The target is a metal dependent phosphohydrolase from Sphingomonadaceae.

Target sequence: MTIQLSDGIALLSGVMFDYARPSNTSFAIEDIARPLANNCRFAGHLPWHYSIAQHAVNVSMLVPRELAFTGLFHDTSEALTNDITTPLKQVIPGFKDLEVSIETEMARQFGFQFPLPPEVKYADLQMLKVEKELIKQDFSDWEVLHGVEDPRLDDLCLDPLNPDQAYQLFMERFYELAA

Starting minibinder: RRRRAARRSARPAAARRIGEAMKPQQRDTPLYQYMAAVLRAEGVDVEDWTFSDLAIDYLESRR

Here is the predicted structure of the unmutated complex.
Amino acid sequence: MTIQLSDGIALLSGVMFDYARPSNTSFAIEDIARPLANNCRFAGHLPWHYSIAQHAVNVSMLVPRELAFTGLFHDTSEALTNDITTPLKQVIPGFKDLEVSIETEMARQFGFQFPLPPEVKYADLQMLKVEKELIKQDFSDWEVLHGVEDPRLDDLCLDPLNPDQAYQLFMERFYELAA
Amino acid sequence: RRRRAARRSARPAAARRIGEAMKPQQRDTPLYQYMAAVLRAEGVDVEDWTFSDLAIDYLESRR
């Protein structure tokens, strides 16, 4: 074991998060929403700010109402891990187990479904399709998107939000769905 | 057309307010100008749209 301080970080509210024992932390929604809004999708390899928080709101709009809360929360472990690219995760032993442990505890505390239902995973791919074209501006073929149907776009928020705007959007959606 | 008309949306109210406030900064960006040009060439009147509404119609036009 390393020094105790190497096992955790201070959250915005002042509580310490323990990566070795996520259940030791009682999460406030603000401690989740703020880092999600401050951090970009695609590890920041983007021409402008497009946050994990904005992505989460958009995914929540692509699933049935009864799954929208789970859709909103599907990436909340990234409040603690950042958006780590899949190739990087694959070369870090234990990262997947860490993600699962965090996701499991957040699901317990906030009351969303984990493991994620297939409808949420599919909506995530549908949103990826939109993000690839509009935000990444990547017109190459991505095999993971083969067979994925284009989503309805009417309810998506596609404005280039800054971090504070993304935070406001996420919090408003959270309160809509928590009511 | 129906995107240009005031259509009810399930989006959080903050999305519409923020999008409207951002119009001056966004309409001069290269991506906004490109999407607007594509839609105008197709006969769409894209005066004073939010970036989000423009992007939605642009993406629809490419389907």

All structures here were modeled, and the effects on binding are computed estimates that no experiment has tested.

The first trial, P12->R, was strongly disfavored by the calculation. The binder's P12, in the loop before helix 2, had rested against the target's L169, E172 and R173. With arginine there, no reliable binding pose emerged. The proline may have helped shape the loop, but without a pose that remains a guess.

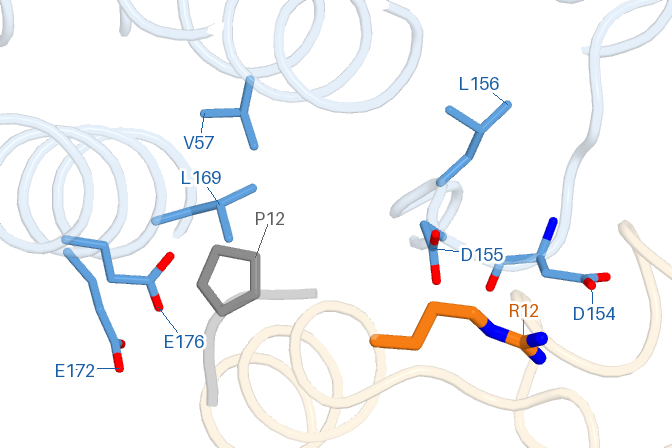
P12->R laid onto the earlier pose near the target's L169 and E172, with the old side chain gray, the new one orange and target residues blue. Only one of the repeated predictions is pictured each time, with dashes for its possible hydrogen bonds; the text goes by what most predictions agree on, which may be fewer bonds.

A14->Y was predicted to boost binding and became the incumbent. At the start of helix 2, alanine had offered only a backbone hydrogen bond to the target's E172. Tyrosine lay against L169, E172, R173 and E176 and hydrogen-bonded to E176. Its ring probably suited this patch by covering the leucine and the nonpolar stems of the charged residues while presenting a polar tip. The binder's P12 also moved from the target's L169 to M61.

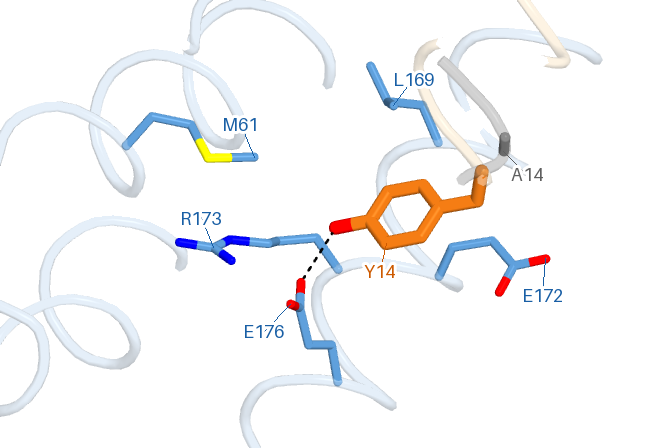
A14->Y with the target's M61, L169, E172, R173 and E176.

M22->F was disfavored by the calculation. Farther along helix 2, methionine had packed against the target's Q165, which phenylalanine only grazed. A rigid ring may have been harder to accommodate there than a flexible chain.

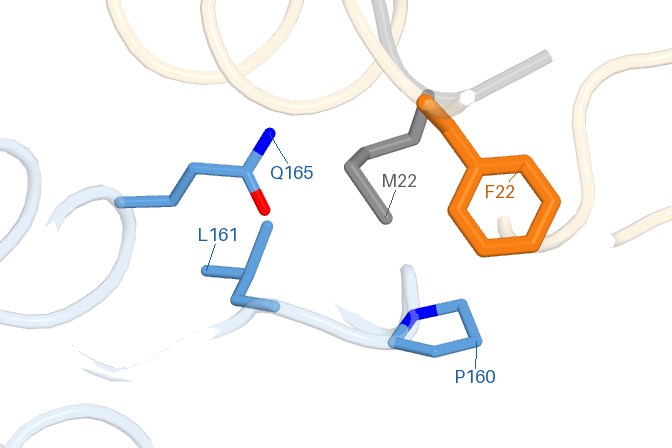
M22->F with the target's P160, L161 and Q165.

Q26->F was predicted to diminish binding. Both side chains sat on the target's P160, so the ring found no new partner. Aromatic rings often stack well on proline, and the contacts do not explain the loss.

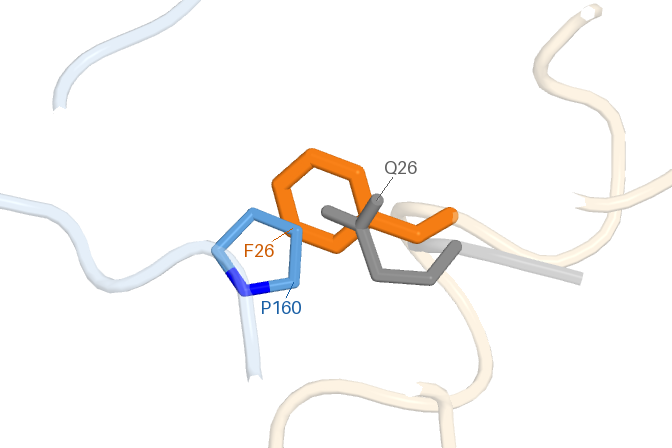
Q26->F beside the target's P160.

The calculation strongly disfavored R17->W. Neither residue held a steady target contact in this comparison, although the arginine had formed a salt bridge with the target's E172 in the starting design. The damage may have been indirect: the binder's Y14 lost its contact with R173 and its hydrogen bond to E176, and the binder's I18 came off L169.

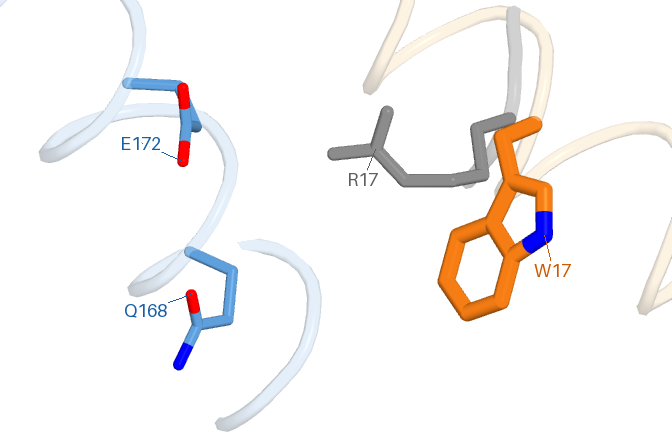
R17->W near the target's Q168 and E172.

A10->M + Q26->V + L31->R + L59->Q was predicted to diminish binding sharply. Methionine lost the alanine's contacts with the target's D154 and D155, while valine kept P160 and added W48. In helix 3, arginine left the target's W48 for L134, Q137 and F139. In helix 4, glutamine gave up the leucine's packing on E133 and L134, stayed on L153 and hydrogen-bonded to the target's backbone. The whole pose shifted, and no single substitution could be blamed.

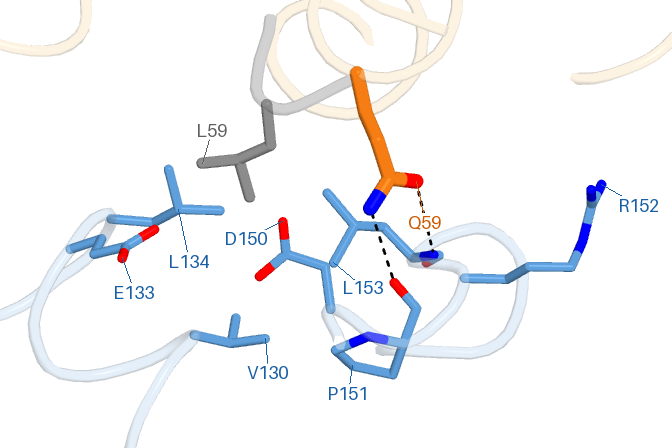
L59->Q with the target's E133, L134, P151 and L153.

M22->A + T29->I was favored by the calculation, and both substitutions passed into the incumbent. Alanine only brushed the target's P160, L161 and Q165. In the following loop, isoleucine packed against the target's W48 and P160, where threonine had made no steady contact. The binder's Q25 and Q26 also gained hydrogen bonds to Q165 and D159, respectively. A hydrophobic side chain suits a tryptophan and proline surface, and the smaller alanine may have let its neighbors approach, but neither substitution was tested alone.

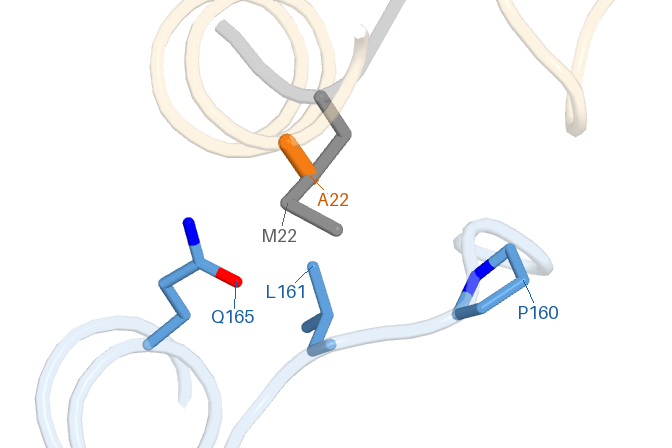
M22->A with the target's P160, L161 and Q165.

S52->T left predicted binding essentially unchanged and was not kept. In helix 4, serine had hydrogen-bonded to the target's D159 and to the backbone of L158 and D159. Threonine lost some packing on L158 but retained these bonds, suggesting that the shared hydroxyl mattered more than the extra methyl.

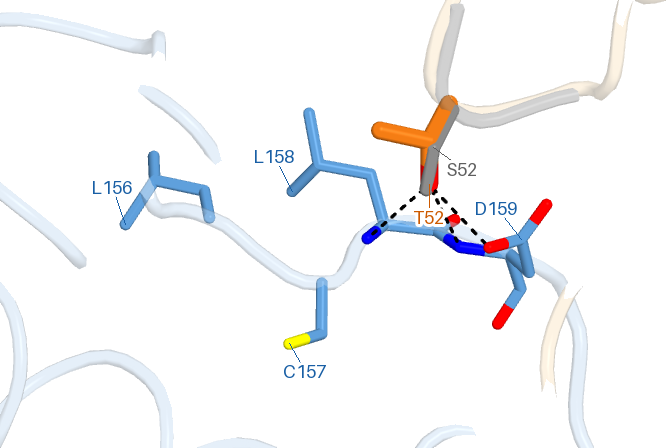
S52->T beside the target's loop from L156 to D159.

P12->S + Q25->N + Q26->Y + M35->Y was disfavored by the calculation. Serine lost the proline's contact with the target's M61. Asparagine kept the bond to Q165 and added one to the P160 backbone. Y26 stayed on P160 but lacked the glutamine's bond to D159, and Y35 lost the methionine's light touch on L134. The losses apparently outweighed the gains, though their shares could not be separated.

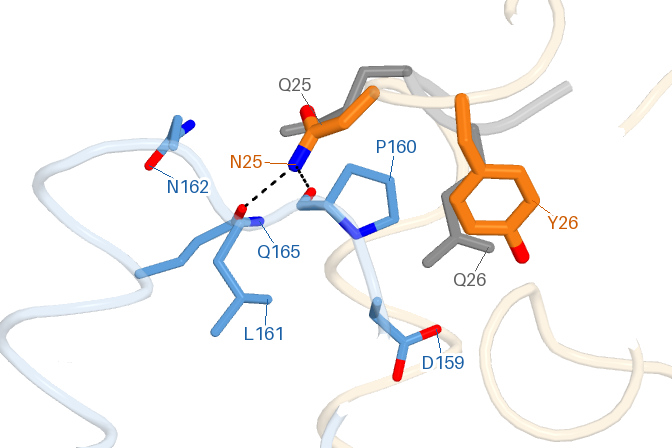
Q25->N and Q26->Y with the target's D159, P160 and Q165.

P24->G made no appreciable difference to predicted binding, and the incumbent stood. Neither residue at this helix 2 position made steady contact with the target, consistent with a site outside the interface.

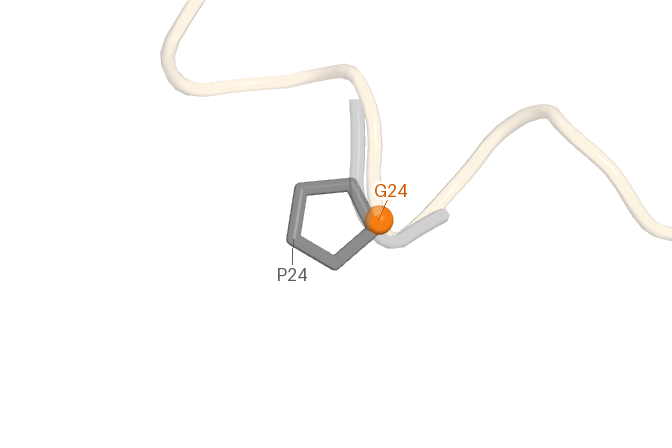
P24->G, with no target residue close enough to draw.

R7->K + R11->Y + Y14->R + I29->V was heavily disfavored by the calculation. Position 7 lost a faint contact with the target's D154, and Y11 failed to replace the arginine's packing along D155, L156 and C157. R14 merely skimmed E172, abandoning the rest of the tyrosine's patch. Only valine preserved its predecessor's contacts, with W48 and P160. The losses at binder positions 11 and 14 were the likeliest causes.

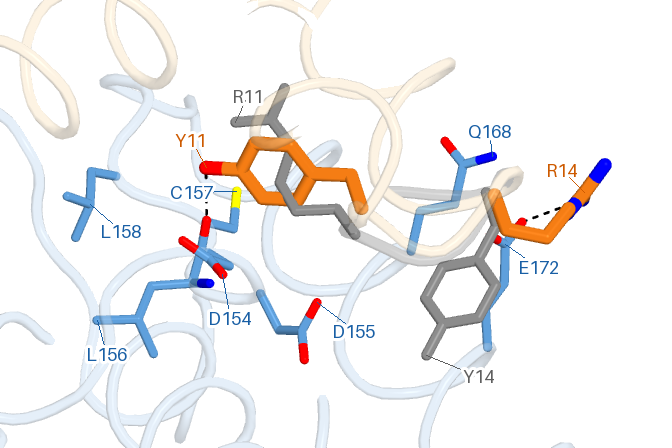
R11->Y and Y14->R with the target's D155, L156, C157 and E172.

A10->L + Q26->H was predicted to diminish binding greatly. In the incumbent, the helix 1 alanine sat against the target's D154, while the glutamine bonded to D159 and touched P160. The variant could not be placed on the target with confidence, leaving no contacts to show which substitution was responsible.

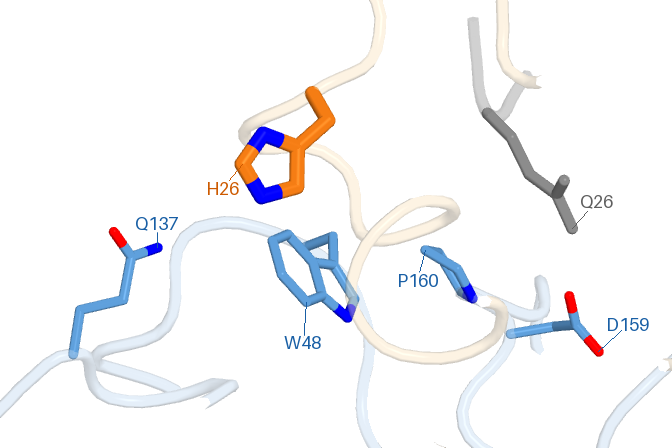
Q26->H laid onto the earlier pose near the target's W48, Q137, D159 and P160.

Y14->R on its own was strongly disfavored by the calculation. Arginine might seem a natural partner for the target's E172 and E176, yet it made no steady contact, and the binder's A10 and R11 also lost contacts along the target's D154 to L156. This substitution was enough for a large predicted loss, suggesting that positive charge could not replace the ring's broad packing.

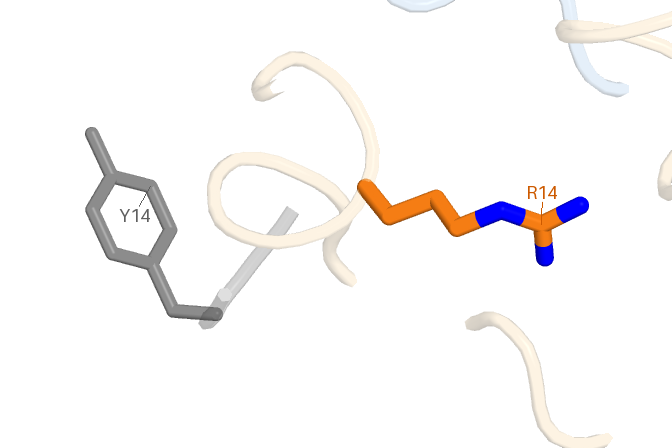
Y14->R with the old binder laid onto the new pose and no target residue close enough to draw.

A15->V + L31->K + A37->E + S52->T was predicted to boost binding, and all four entered the incumbent. Valine packed on the target's C157, whereas alanine had only grazed L169. Lysine kept the leucine's contact with W48 and traded L134 for Q137, plausibly suiting a site that is part aromatic and part polar. The binder's M35 settled onto L134. E37 had no steady target contact, and T52 preserved the serine's hydrogen bonds. Since S52->T alone had been neutral, the gain probably involved the other substitutions.

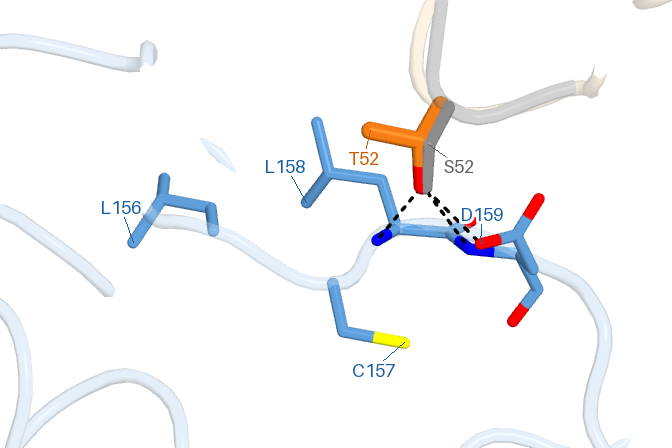
S52->T with the target's L156, C157, L158 and D159.

The calculation disfavored Q25->Y + K31->N. The glutamine had packed on the target's P160 and hydrogen-bonded to both its backbone and Q165, while tyrosine kept only a glancing contact with Q165. Asparagine retained W48 and Q137 and added a bond to the L134 backbone. The contacts therefore pointed toward position 25, although the pairing left that unproven.

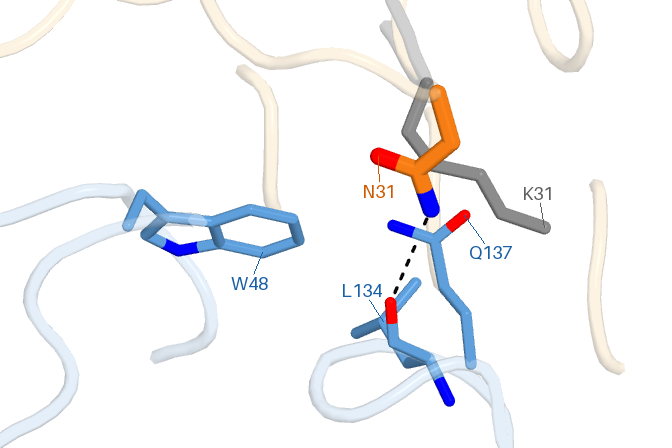
K31->N with the target's W48, L134 and Q137.

R3->Q + Y14->F + F51->Q + E60->L was predicted to diminish binding substantially. Position 3 had no steady contact either way. F14 stayed on the target's L169, E172 and R173 but, lacking a hydroxyl, lost E176. In helix 4, Q51 kept P160 and a backbone bond to D159 while surrendering the phenylalanine's packing on W48, L134 and L158. L60 removed a negative charge near the target's D154 and touched L153, but any benefit was apparently outweighed.

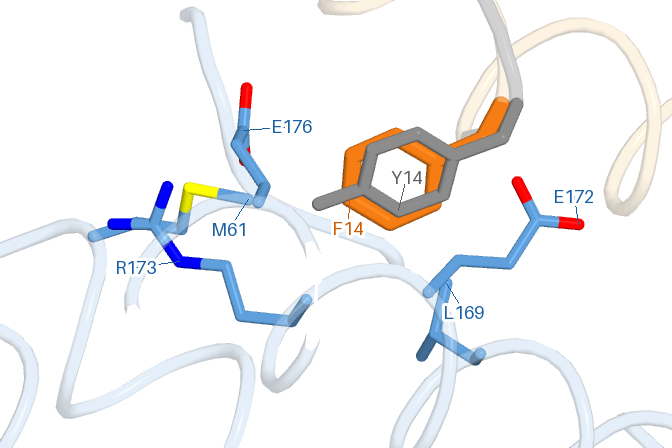
Y14->F with the target's L169, E172, R173 and E176.

The best design overall carried A14->Y + A15->V + M22->A + T29->I + L31->K + A37->E + S52->T. It had a confidently modeled interface and was strongly favored over the start by the calculation.

Final minibinder: RRRRAARRSARPAYVRRIGEAAKPQQRDIPKYQYMAEVLRAEGVDVEDWTFTDLAIDYLESRR

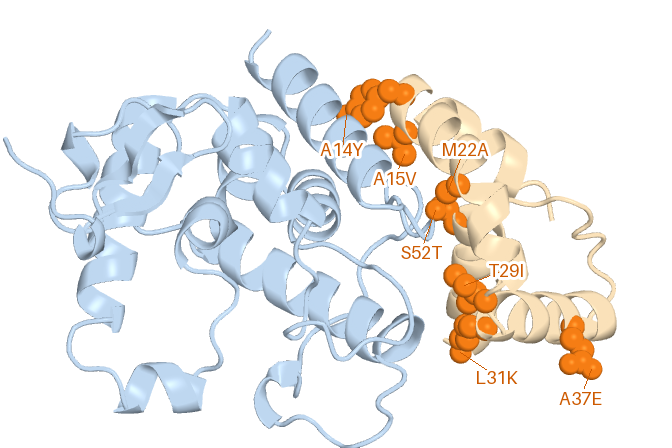
The final complex, with the target pale blue, the binder pale orange and side chains that differ from the start as orange spheres.

Against this target, the predictions favor a tyrosine at binder position 14, covering the target's L169, E172 and R173 and bonding to E176. This was the only gain traced to a single substitution. Around the target's W48 and P160, they favor hydrophobic side chains such as the binder's I29 and F51, with a small residue at 22 and an amide at 25 to bond with the target's Q165. The binder's V15 and K31 also belong to the preferred design, though all these preferences come from combined substitutions.

Along helix 4, the modeled interface uses serine or threonine at 52 to bond with the target's L158 and D159, nonpolar residues at 55, 56 and 59 against its L134 and L153, and the binder's R63 paired with D150. At the other end, it keeps the binder's P12 on the target's M61, R17 paired with E172, and I18 against L161 and L169.

The predictions argue against arginine at binder positions 12 or 14, tryptophan at 17, and phenylalanine at 22 or 26. Less certainly, they discourage enlarging the binder's A10 or replacing F51 or L59 with glutamine.